# Edits to a minibinder against a 2Fe-2S ferredoxin-type domain

The target is a 2Fe-2S ferredoxin-type domain-containing protein.

Target sequence: MSTFPVLVQPAGLRFDAPTDTSVLLAAQAAGIKLPSSCRNGTCRACMCLLLEGEISYRIEWPGLSRDEKEEGWILPCVARAESALEIQAPLAAPIEAAAAPPRPLTGARR

Starting binder sequence: PYYLRTEEGRRRMRYEIAERVRELFPGADVREALQEDVLRMLIERKGREYLFQFFVEDGELIVNFINDKSPPRRYDYALQKEEFFRFIREVAQQ

Here is the predicted structure of the unmutated complex.
Amino acid sequence: MSTFPVLVQPAGLRFDAPTDTSVLLAAQAAGIKLPSSCRNGTCRACMCLLLEGEISYRIEWPGLSRDEKEEGWILPCVARAESALEIQAPLAAPIEAAAAPPRPLTGARR
Amino acid sequence: PYYLRTEEGRRRMRYEIAERVRELFPGADVREALQEDVLRMLIERKGREYLFQFFVEDGELIVNFINDKSPPRRYDYALQKEEFFRFIREVAQQ
Repeated sequence: MSTFPVLVQPAGLRFDAPTDTSVLLAAQAAGIKLPSSCRNGTCRACMCLLLEGEISYRIEWPGLSRDEKEEGWILPCVARAESALEIQAPLAAPIEAAAAPPRPLTGARR
Repeated sequence: PYYLRTEEGRRRMRYEIAERVRELFPGADVREALQEDVLRMLIERKGREYLFQFFVEDGELIVNFINDKSPPRRYDYALQKEEFFRFIREVAQQ
């Protein structure tokens, strides 16, 4: 099994994607939240821009038009890395930071 | 009868859709795949490509026509079958 690094811009987040796992699931396993909803390539919520690298899809004809594919759009929920990847996903964030409880507003911290 | 809450009903719906789409796009190269309960049909005719995804959510037929990037369309397959196939026919006339 091969594993490829993924760089997520603009935040600069990094994770490793096994070739038998979708890019979305690999990000989640590494503690990085990417946008998602249906996770089967039908709702396009996970759509992000592939800046560098190669992917394949686990399904036939993912829900992207020919023009969108030519422009570099991908669906991480059904995509698998075939090389090192760089993707643009502005809403990506570490899951721990995004899920942290609100800090108390009084007393100590800013 | 087609009961989309059962596997048999969904299977019969997908078969009927696949047959009617081929009839509505005469002369086209029609390829289909069923993966993860989504019927995907890629249709090529005279240099044009049409991509449909058909699946069931909460007992309703959901249709994505990828080319126009519009939101998914929803049909009660039992009550709105004619409206659904009218939509497909209209696309085929483009």

All structures and effects are computed rather than measured, each effect coming from a comparison of predicted interfaces.

Candidate 1. The predicted consequence of R31F+Q53Y+K69R is weaker binding than the starting design, which remains the template (the best design so far). In the template, binder Arg31 rests on target Trp61, binder Gln53 hydrogen-bonds to the backbone of target Gly41 and touches Thr42, and binder Lys69 meets target Glu68. The candidate has no reliable placement on the target. Tyrosine may not reproduce glutamine's backbone bond, but any of the three edits could be responsible.

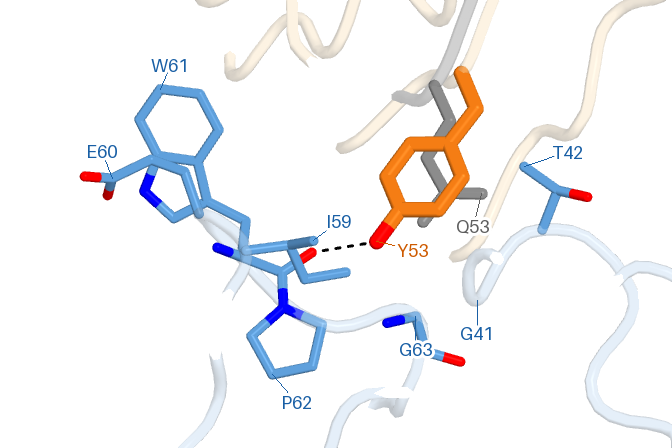
Binder edit Q53Y, with the old side chain in gray, the new one in orange, and target residues including Gly41, Thr42 and Trp61 in blue. Only one of the repeated predictions is pictured each time, with dashes for its possible hydrogen bonds; only those that persist from model to model count as bonds in the text.

Candidate 2. Introducing G47E+I66L into the binder lowers its predicted affinity. Binder Gly47 has no lasting target contact, while Ile66 lies along target Gly63, Leu64 and Ser65. How the edited binder docks is uncertain. Glutamate may restrict a loop that relies on glycine's flexibility, or leucine's different branching may fit this stretch of the target less well.

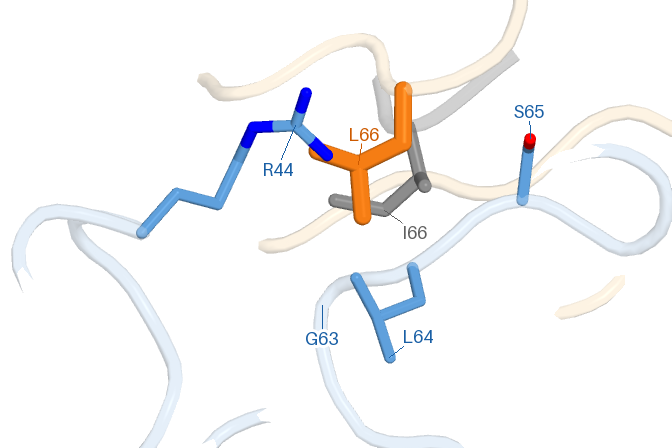
I66L beside target Arg44, Gly63, Leu64 and Ser65.

Candidate 3. After R31S+L51W+Q53L, the binder is expected to lose affinity relative to the template. Binder Arg31 and Leu51 both contact target Trp61 beforehand, and binder Gln53 bonds to the backbone of target Gly41. No dependable complex emerges afterward. Serine offers less packing surface, tryptophan needs more room, and a leucine side chain cannot hydrogen-bond, so each edit has a plausible cost.

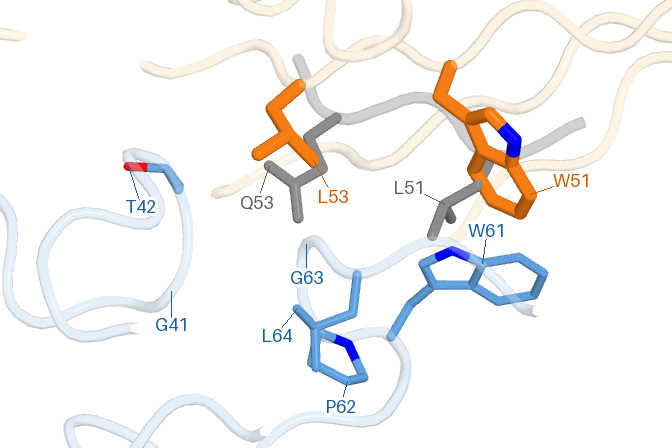
Q53L and L51W near target Gly41, Thr42 and Trp61 through Leu64.

Candidate 4. Should the binder carry V38H+R40Y, its affinity is predicted to fall. On the binder's second strand, Val38 touches target Thr42, while Arg40 hydrogen-bonds to the backbones of target Asn40 and Glu60 and lies against Ile59 and Trp61. The new contacts cannot be assigned with confidence. Tyrosine probably cannot match arginine's flexible reach and multiple hydrogen-bond donors, though V38H may also contribute.

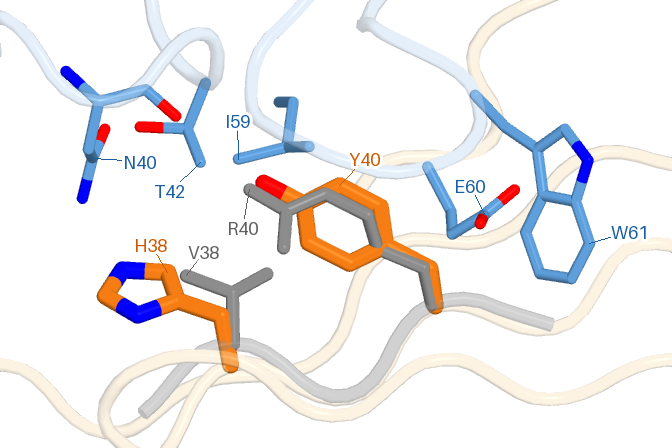
R40Y and V38H laid onto the template's pose, with target Asn40, Thr42 and Ile59 through Trp61.

Candidate 5. The E36W+L42V+K69N form of the binder is predicted to grip the target less tightly. In the template, binder loop residue Glu36 forms a salt bridge with target Arg58, and binder Leu42 and Lys69 touch target Trp61 and Glu68, respectively. The candidate's position is unresolved. Removing the charge opposite Arg58 and shortening the side chain against Trp61 are both possible causes.

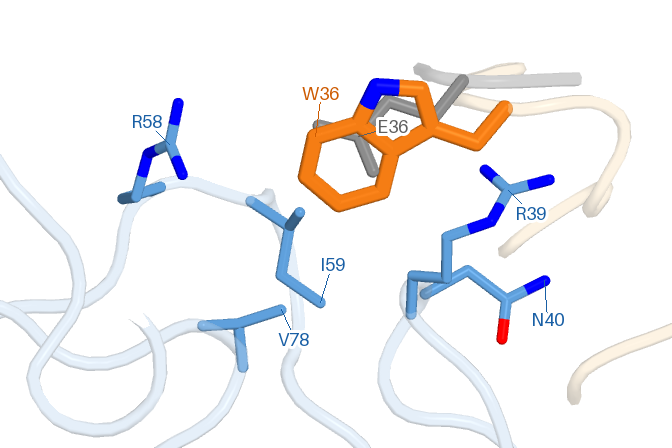
E36W with target Arg39, Asn40, Arg58, Ile59 and Val78.

Candidate 6. Versus the template, the E36D+R40L+I66H variant is predicted to be the weaker binder. The edits affect the salt bridge to target Arg58, the backbone bonds to target Asn40 and Glu60, and the packing along target Gly63 to Ser65. No trustworthy arrangement is found for the variant. Aspartate keeps the charge with less reach, leucine lacks arginine's donors, and histidine is more polar than isoleucine; any of these may matter.

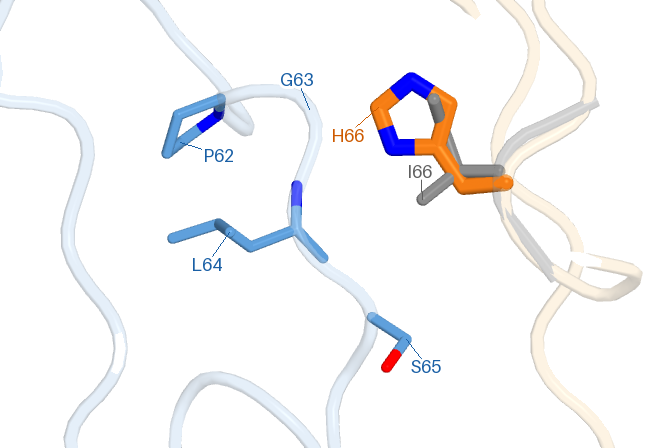
I66H superimposed on the template's pose, beside target Pro62 through Ser65.

Candidate 7. The predicted consequence of L51Q+N67A is greatly strengthened binding, and this candidate becomes the template. On the binder's third strand, Gln51 keeps leucine's contact with target Trp61 and adds hydrogen bonds to the backbones of target Pro62 and Leu64. Binder Ala67 just grazes target Ser65, where asparagine had no steady contact. Elsewhere, binder Glu36 now lies against target Arg58, the backbone of binder Gly47 bonds to target Arg66, and binder Asp68 bonds to target Ser65, while binder Lys69 leaves target Glu68. The gain could come from the glutamine's bonds, a resettled loop around Ala67, or both.

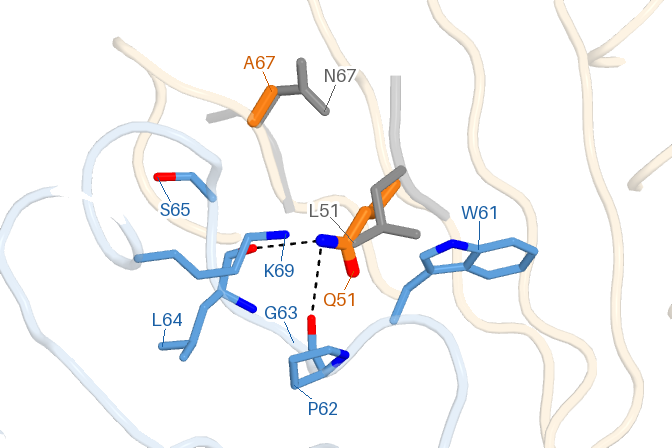
L51Q and N67A with target Trp61 through Ser65 and Lys69.

Candidate 8. Introducing V38I+F55H into the binder sharply lowers its predicted affinity. In the template, binder Val38 contacts target Asn40 and Thr42, and binder Phe55 contacts Thr42 from the neighboring strand. Both edits therefore reshape the surface facing one target loop. The candidate cannot be placed reliably, and the contacts do not explain why such modest changes cost so much on this template.

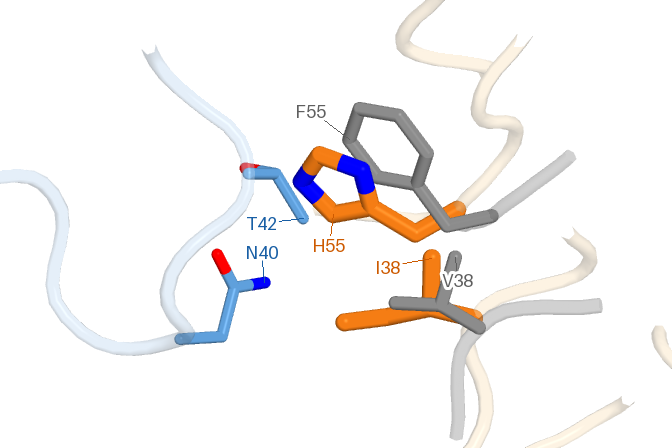
V38I and F55H facing target Asn40 and Thr42.

Candidate 9. After R31L+A33W, the binder is expected to show a large loss in affinity relative to the template. Both positions, on the binder's first strand, still touch target Trp61, and Trp33 also reaches target Glu60. However, binder Gln35 loses its packing against target Glu60, as does binder Arg40 against target Trp61. A bulky ring in place of alanine may displace these neighbors, although its effect is not separated from that of R31L.

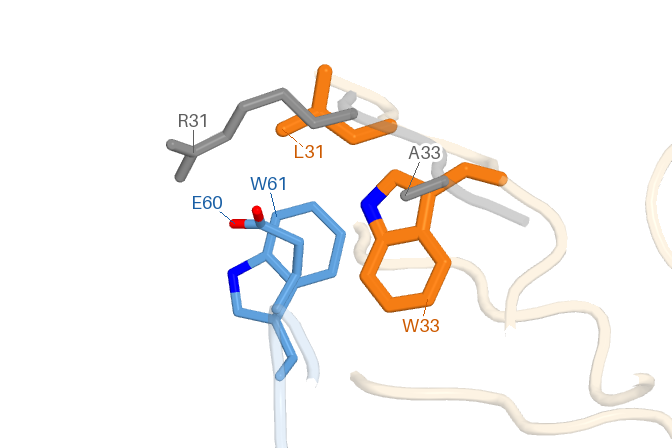
A33W and R31L next to target Glu60 and Trp61.

Candidate 10. Should the binder carry F55I+E57D+I66L, its affinity is predicted to fall steeply. Binder Phe55 sits against target Thr42 and binder Ile66 along target Gly63 to Ser65, whereas binder Glu57 has no consistent partner. The candidate yields no convincing docked structure. I66L also appears in candidate 2, which suggests that isoleucine's shape matters, but other edits accompany it both times.

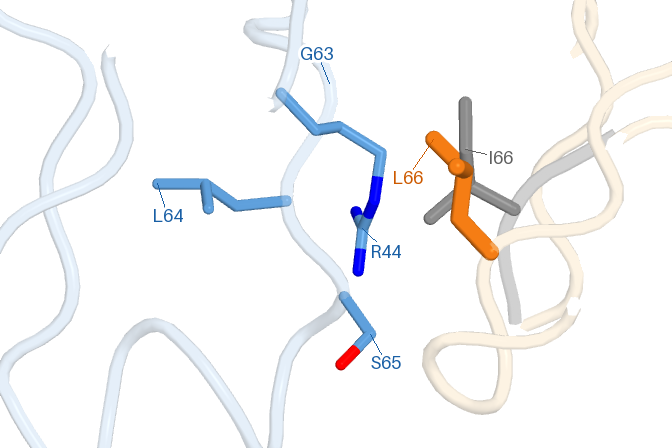
I66L with target Arg44 and Gly63 through Ser65.

Candidate 11. The Q35Y+L42I form of the binder is modelled as gripping the target less tightly. Binder Gln35 touches target Ile59 and Glu60 and hydrogen-bonds to the latter's backbone; tyrosine retains only the Ile59 contact. Binder Ile42 meets target Trp61 as leucine does, but binder Gln51 loses its bond to the backbone of target Leu64. The missing backbone bonds may account for the decline.

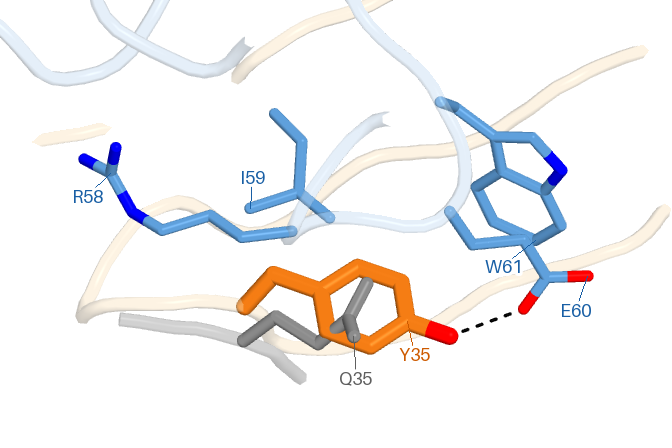
Q35Y alongside target Arg58 through Trp61.

Candidate 12. Versus the template, the E49W+F55Y variant is expected to be the weaker binder. Binder Glu49 forms salt bridges with target Arg66 and Lys69, whereas tryptophan only leans on Arg66. Binder Tyr55 preserves the contact with target Thr42, and binder Asp68 gains a salt bridge to target Arg66. That new pairing may not make up for removing an acid from beside two basic side chains.

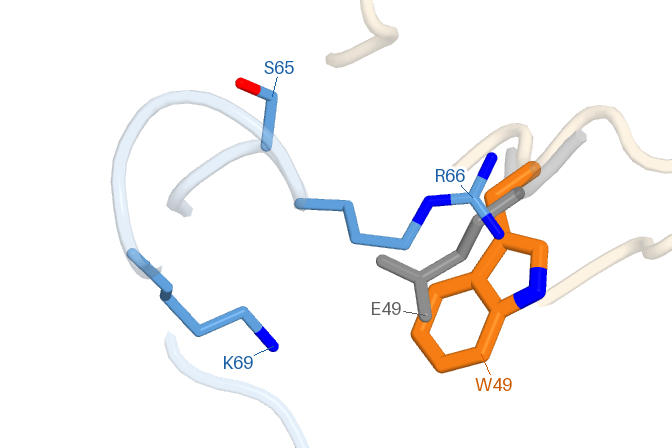
E49W near target Ser65, Arg66 and Lys69.

Candidate 13. The predicted consequence of I66Y+P72V is greatly weakened binding. Binder Tyr66 bonds to the backbone of target Thr42 and touches Arg44 and Gly63, but gives up isoleucine's contacts with target Leu64 and Ser65. Binder Val72 touches target Arg44, as proline does. Binder Glu49 loses its salt bridge to target Arg66, and binder Asp68 trades its bond with target Ser65 for a bridge to Arg66. The disruption along this target segment seems to outweigh the added bonds.

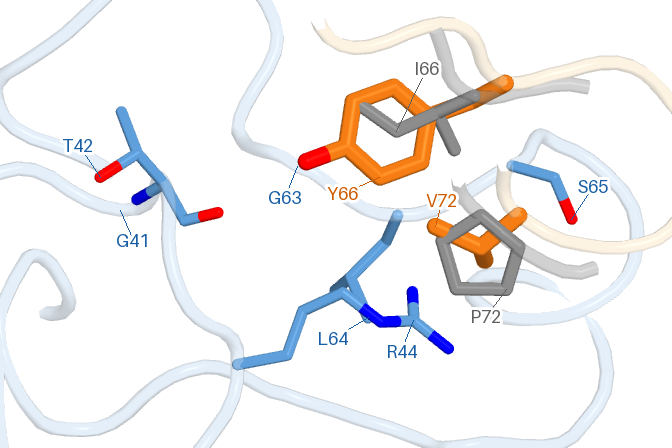
I66Y and P72V with target Thr42, Arg44 and Gly63 through Ser65.

Candidate 14. Introducing V38I+Q51L+F55H into the binder raises its predicted affinity, making this candidate the template. Binder Ile38 keeps the contacts with target Asn40 and Thr42, and binder His55 stays against Thr42. The restored binder Leu51 still meets target Trp61 but lacks glutamine's backbone bonds, and binder Asn64 loses its bond to the backbone of target Thr42, so the contacts do not explain the gain. Only Q51L separates this candidate from candidate 8. Leucine is thus strongly favored over glutamine when Ile38 and His55 are present, perhaps because these positions jointly set how the strands sit on the target.

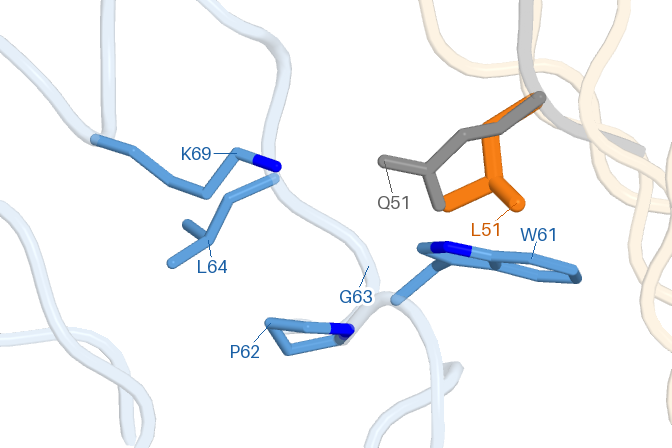
Q51L with target Trp61 through Leu64 and Lys69.

Candidate 15. After I38L+N64T, the binder is predicted to show far lower affinity than the template. Binder Leu38 retains target Thr42 but loses target Asn40, while binder position 64 only brushes Thr42 with either side chain. Binder Gln53 also loses its bond to the backbone of target Gly41, and binder Gln35 its packing against target Glu60. Moving the side-chain branch outward at position 38 may shift the fit, though N64T could share the blame.

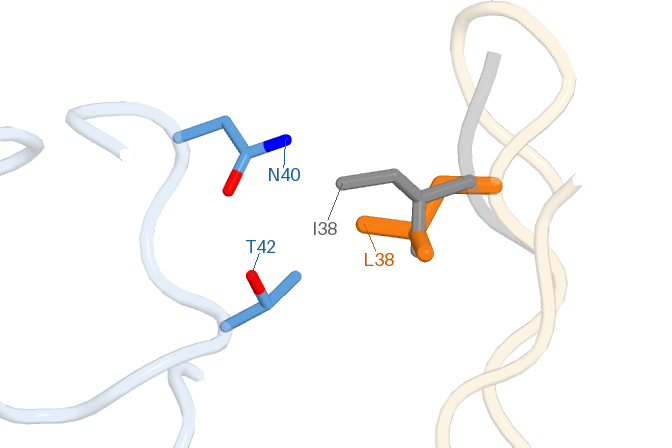
I38L opposite target Asn40 and Thr42.

Candidate 16. Should the binder carry E44Q+P72K, its computed affinity drops sharply. In the template, binder Glu44 forms a salt bridge with target Arg66, and binder Pro72 rests against target Arg44. The edited complex is too uncertain to read. Glutamine removes a negative charge beside one arginine and lysine adds a positive charge beside the other, so poorer charge matching is a reasonable inference.

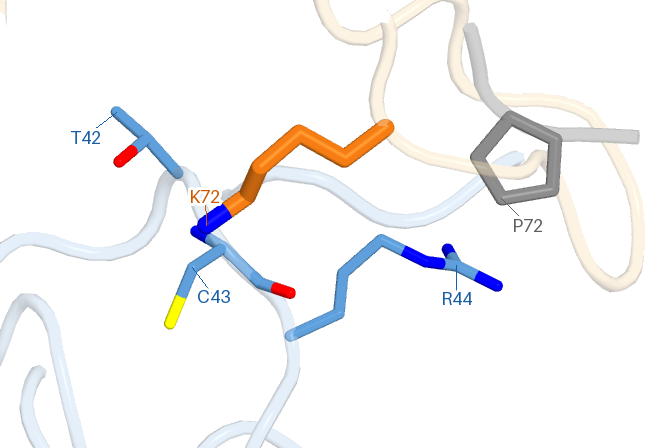
P72K laid onto the template's pose, near target Thr42, Cys43 and Arg44.

Candidate 17. The I38S+M41F form of the binder is predicted to grip the target far less tightly. Binder Ser38 scarcely reaches target Asn40 and Thr42, both of which isoleucine lies against. Binder position 41 remains marginal to target Trp61, and binder Glu36 picks up a contact with target Ile59. Lost nonpolar bulk at position 38 is the likelier cause, but the edits are not tested apart.

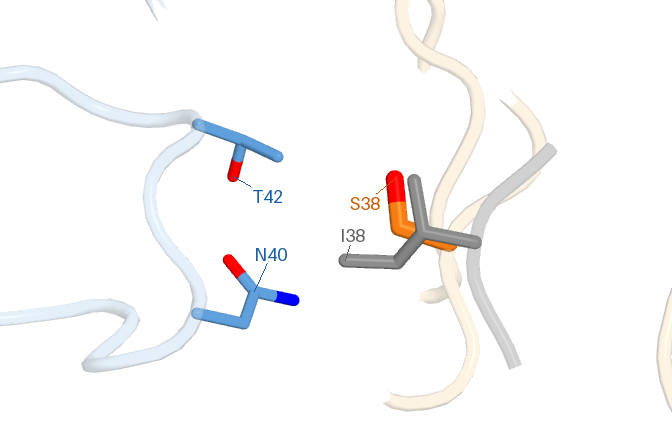
I38S beside target Asn40 and Thr42.

Candidate 18. Versus the template, the E32D+R40P+L51S variant is predicted to be much the weaker binder. Binder Glu32 only skims target Trp61, but binder Arg40 and Leu51 both press against it, and Arg40 also touches target Ile59 and bonds to the backbone of target Asn40. No credible binding geometry results from the edits. Proline may distort the second strand as well as remove arginine's contacts, and serine offers little surface to an aromatic ring.

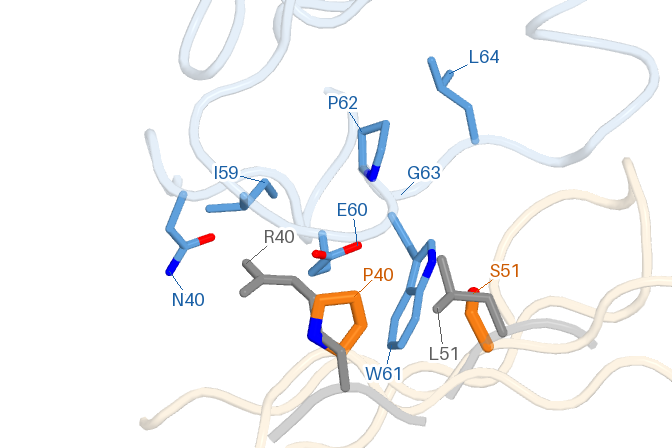
R40P and L51S superimposed on the template's pose, with target Asn40 and Ile59 through Leu64.

The best design overall is candidate 14, with a confidently modelled interface and far stronger predicted binding than the start. It carries V38I+F55H+N67A, position 51 having returned to leucine.

Final binder sequence: PYYLRTEEGRRRMRYEIAERVRELFPGADVREALQEDILRMLIERKGREYLFQFHVEDGELIVNFIADKSPPRRYDYALQKEEFFRFIREVAQQ

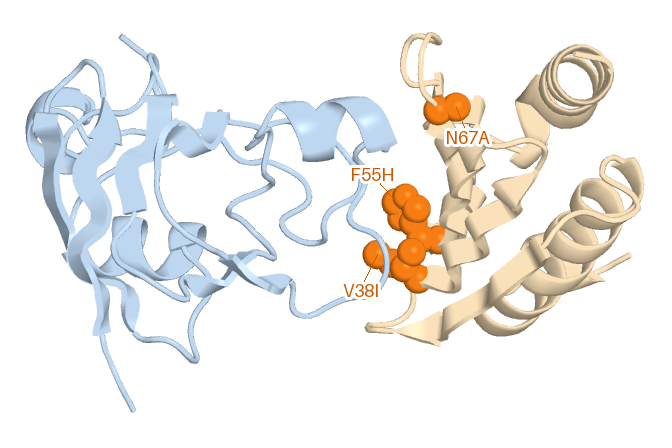
The whole final complex, with the target in pale blue, the binder in pale orange and side chains that differ from the start as orange spheres.

The predictions favor a binder that surrounds target Trp61 with aliphatic surface, supplied by binder Arg31, a small Ala33, Arg40, Leu42 and Leu51. They also favor long hydrogen-bond donors at binder Gln35, Arg40 and Gln53, which reach the target backbone at Glu60, Asn40 and Gly41, respectively. Beta-branched nonpolar side chains suit binder position 38, against target Asn40 and Thr42, and binder position 66, along target Gly63 to Ser65. The binder's Ile38 and His55 pair is favored with Leu51 but not with Gln51, and its Ala67 is retained without being tested alone. Around the edge, acids at binder positions 36, 44 and 49 match target Arg58 and Arg66, binder Gly47 and Asp68 add hydrogen bonds, and binder Pro72 offers a neutral surface to target Arg44.

The predictions disfavor candidates that put large aromatics at binder positions 33, 35, 51, 53 or 66, replace Arg40, shrink position 38 to serine, or remove the acids facing target arginines. Because every candidate combines edits, these are patterns across designs rather than isolated effects of single residues.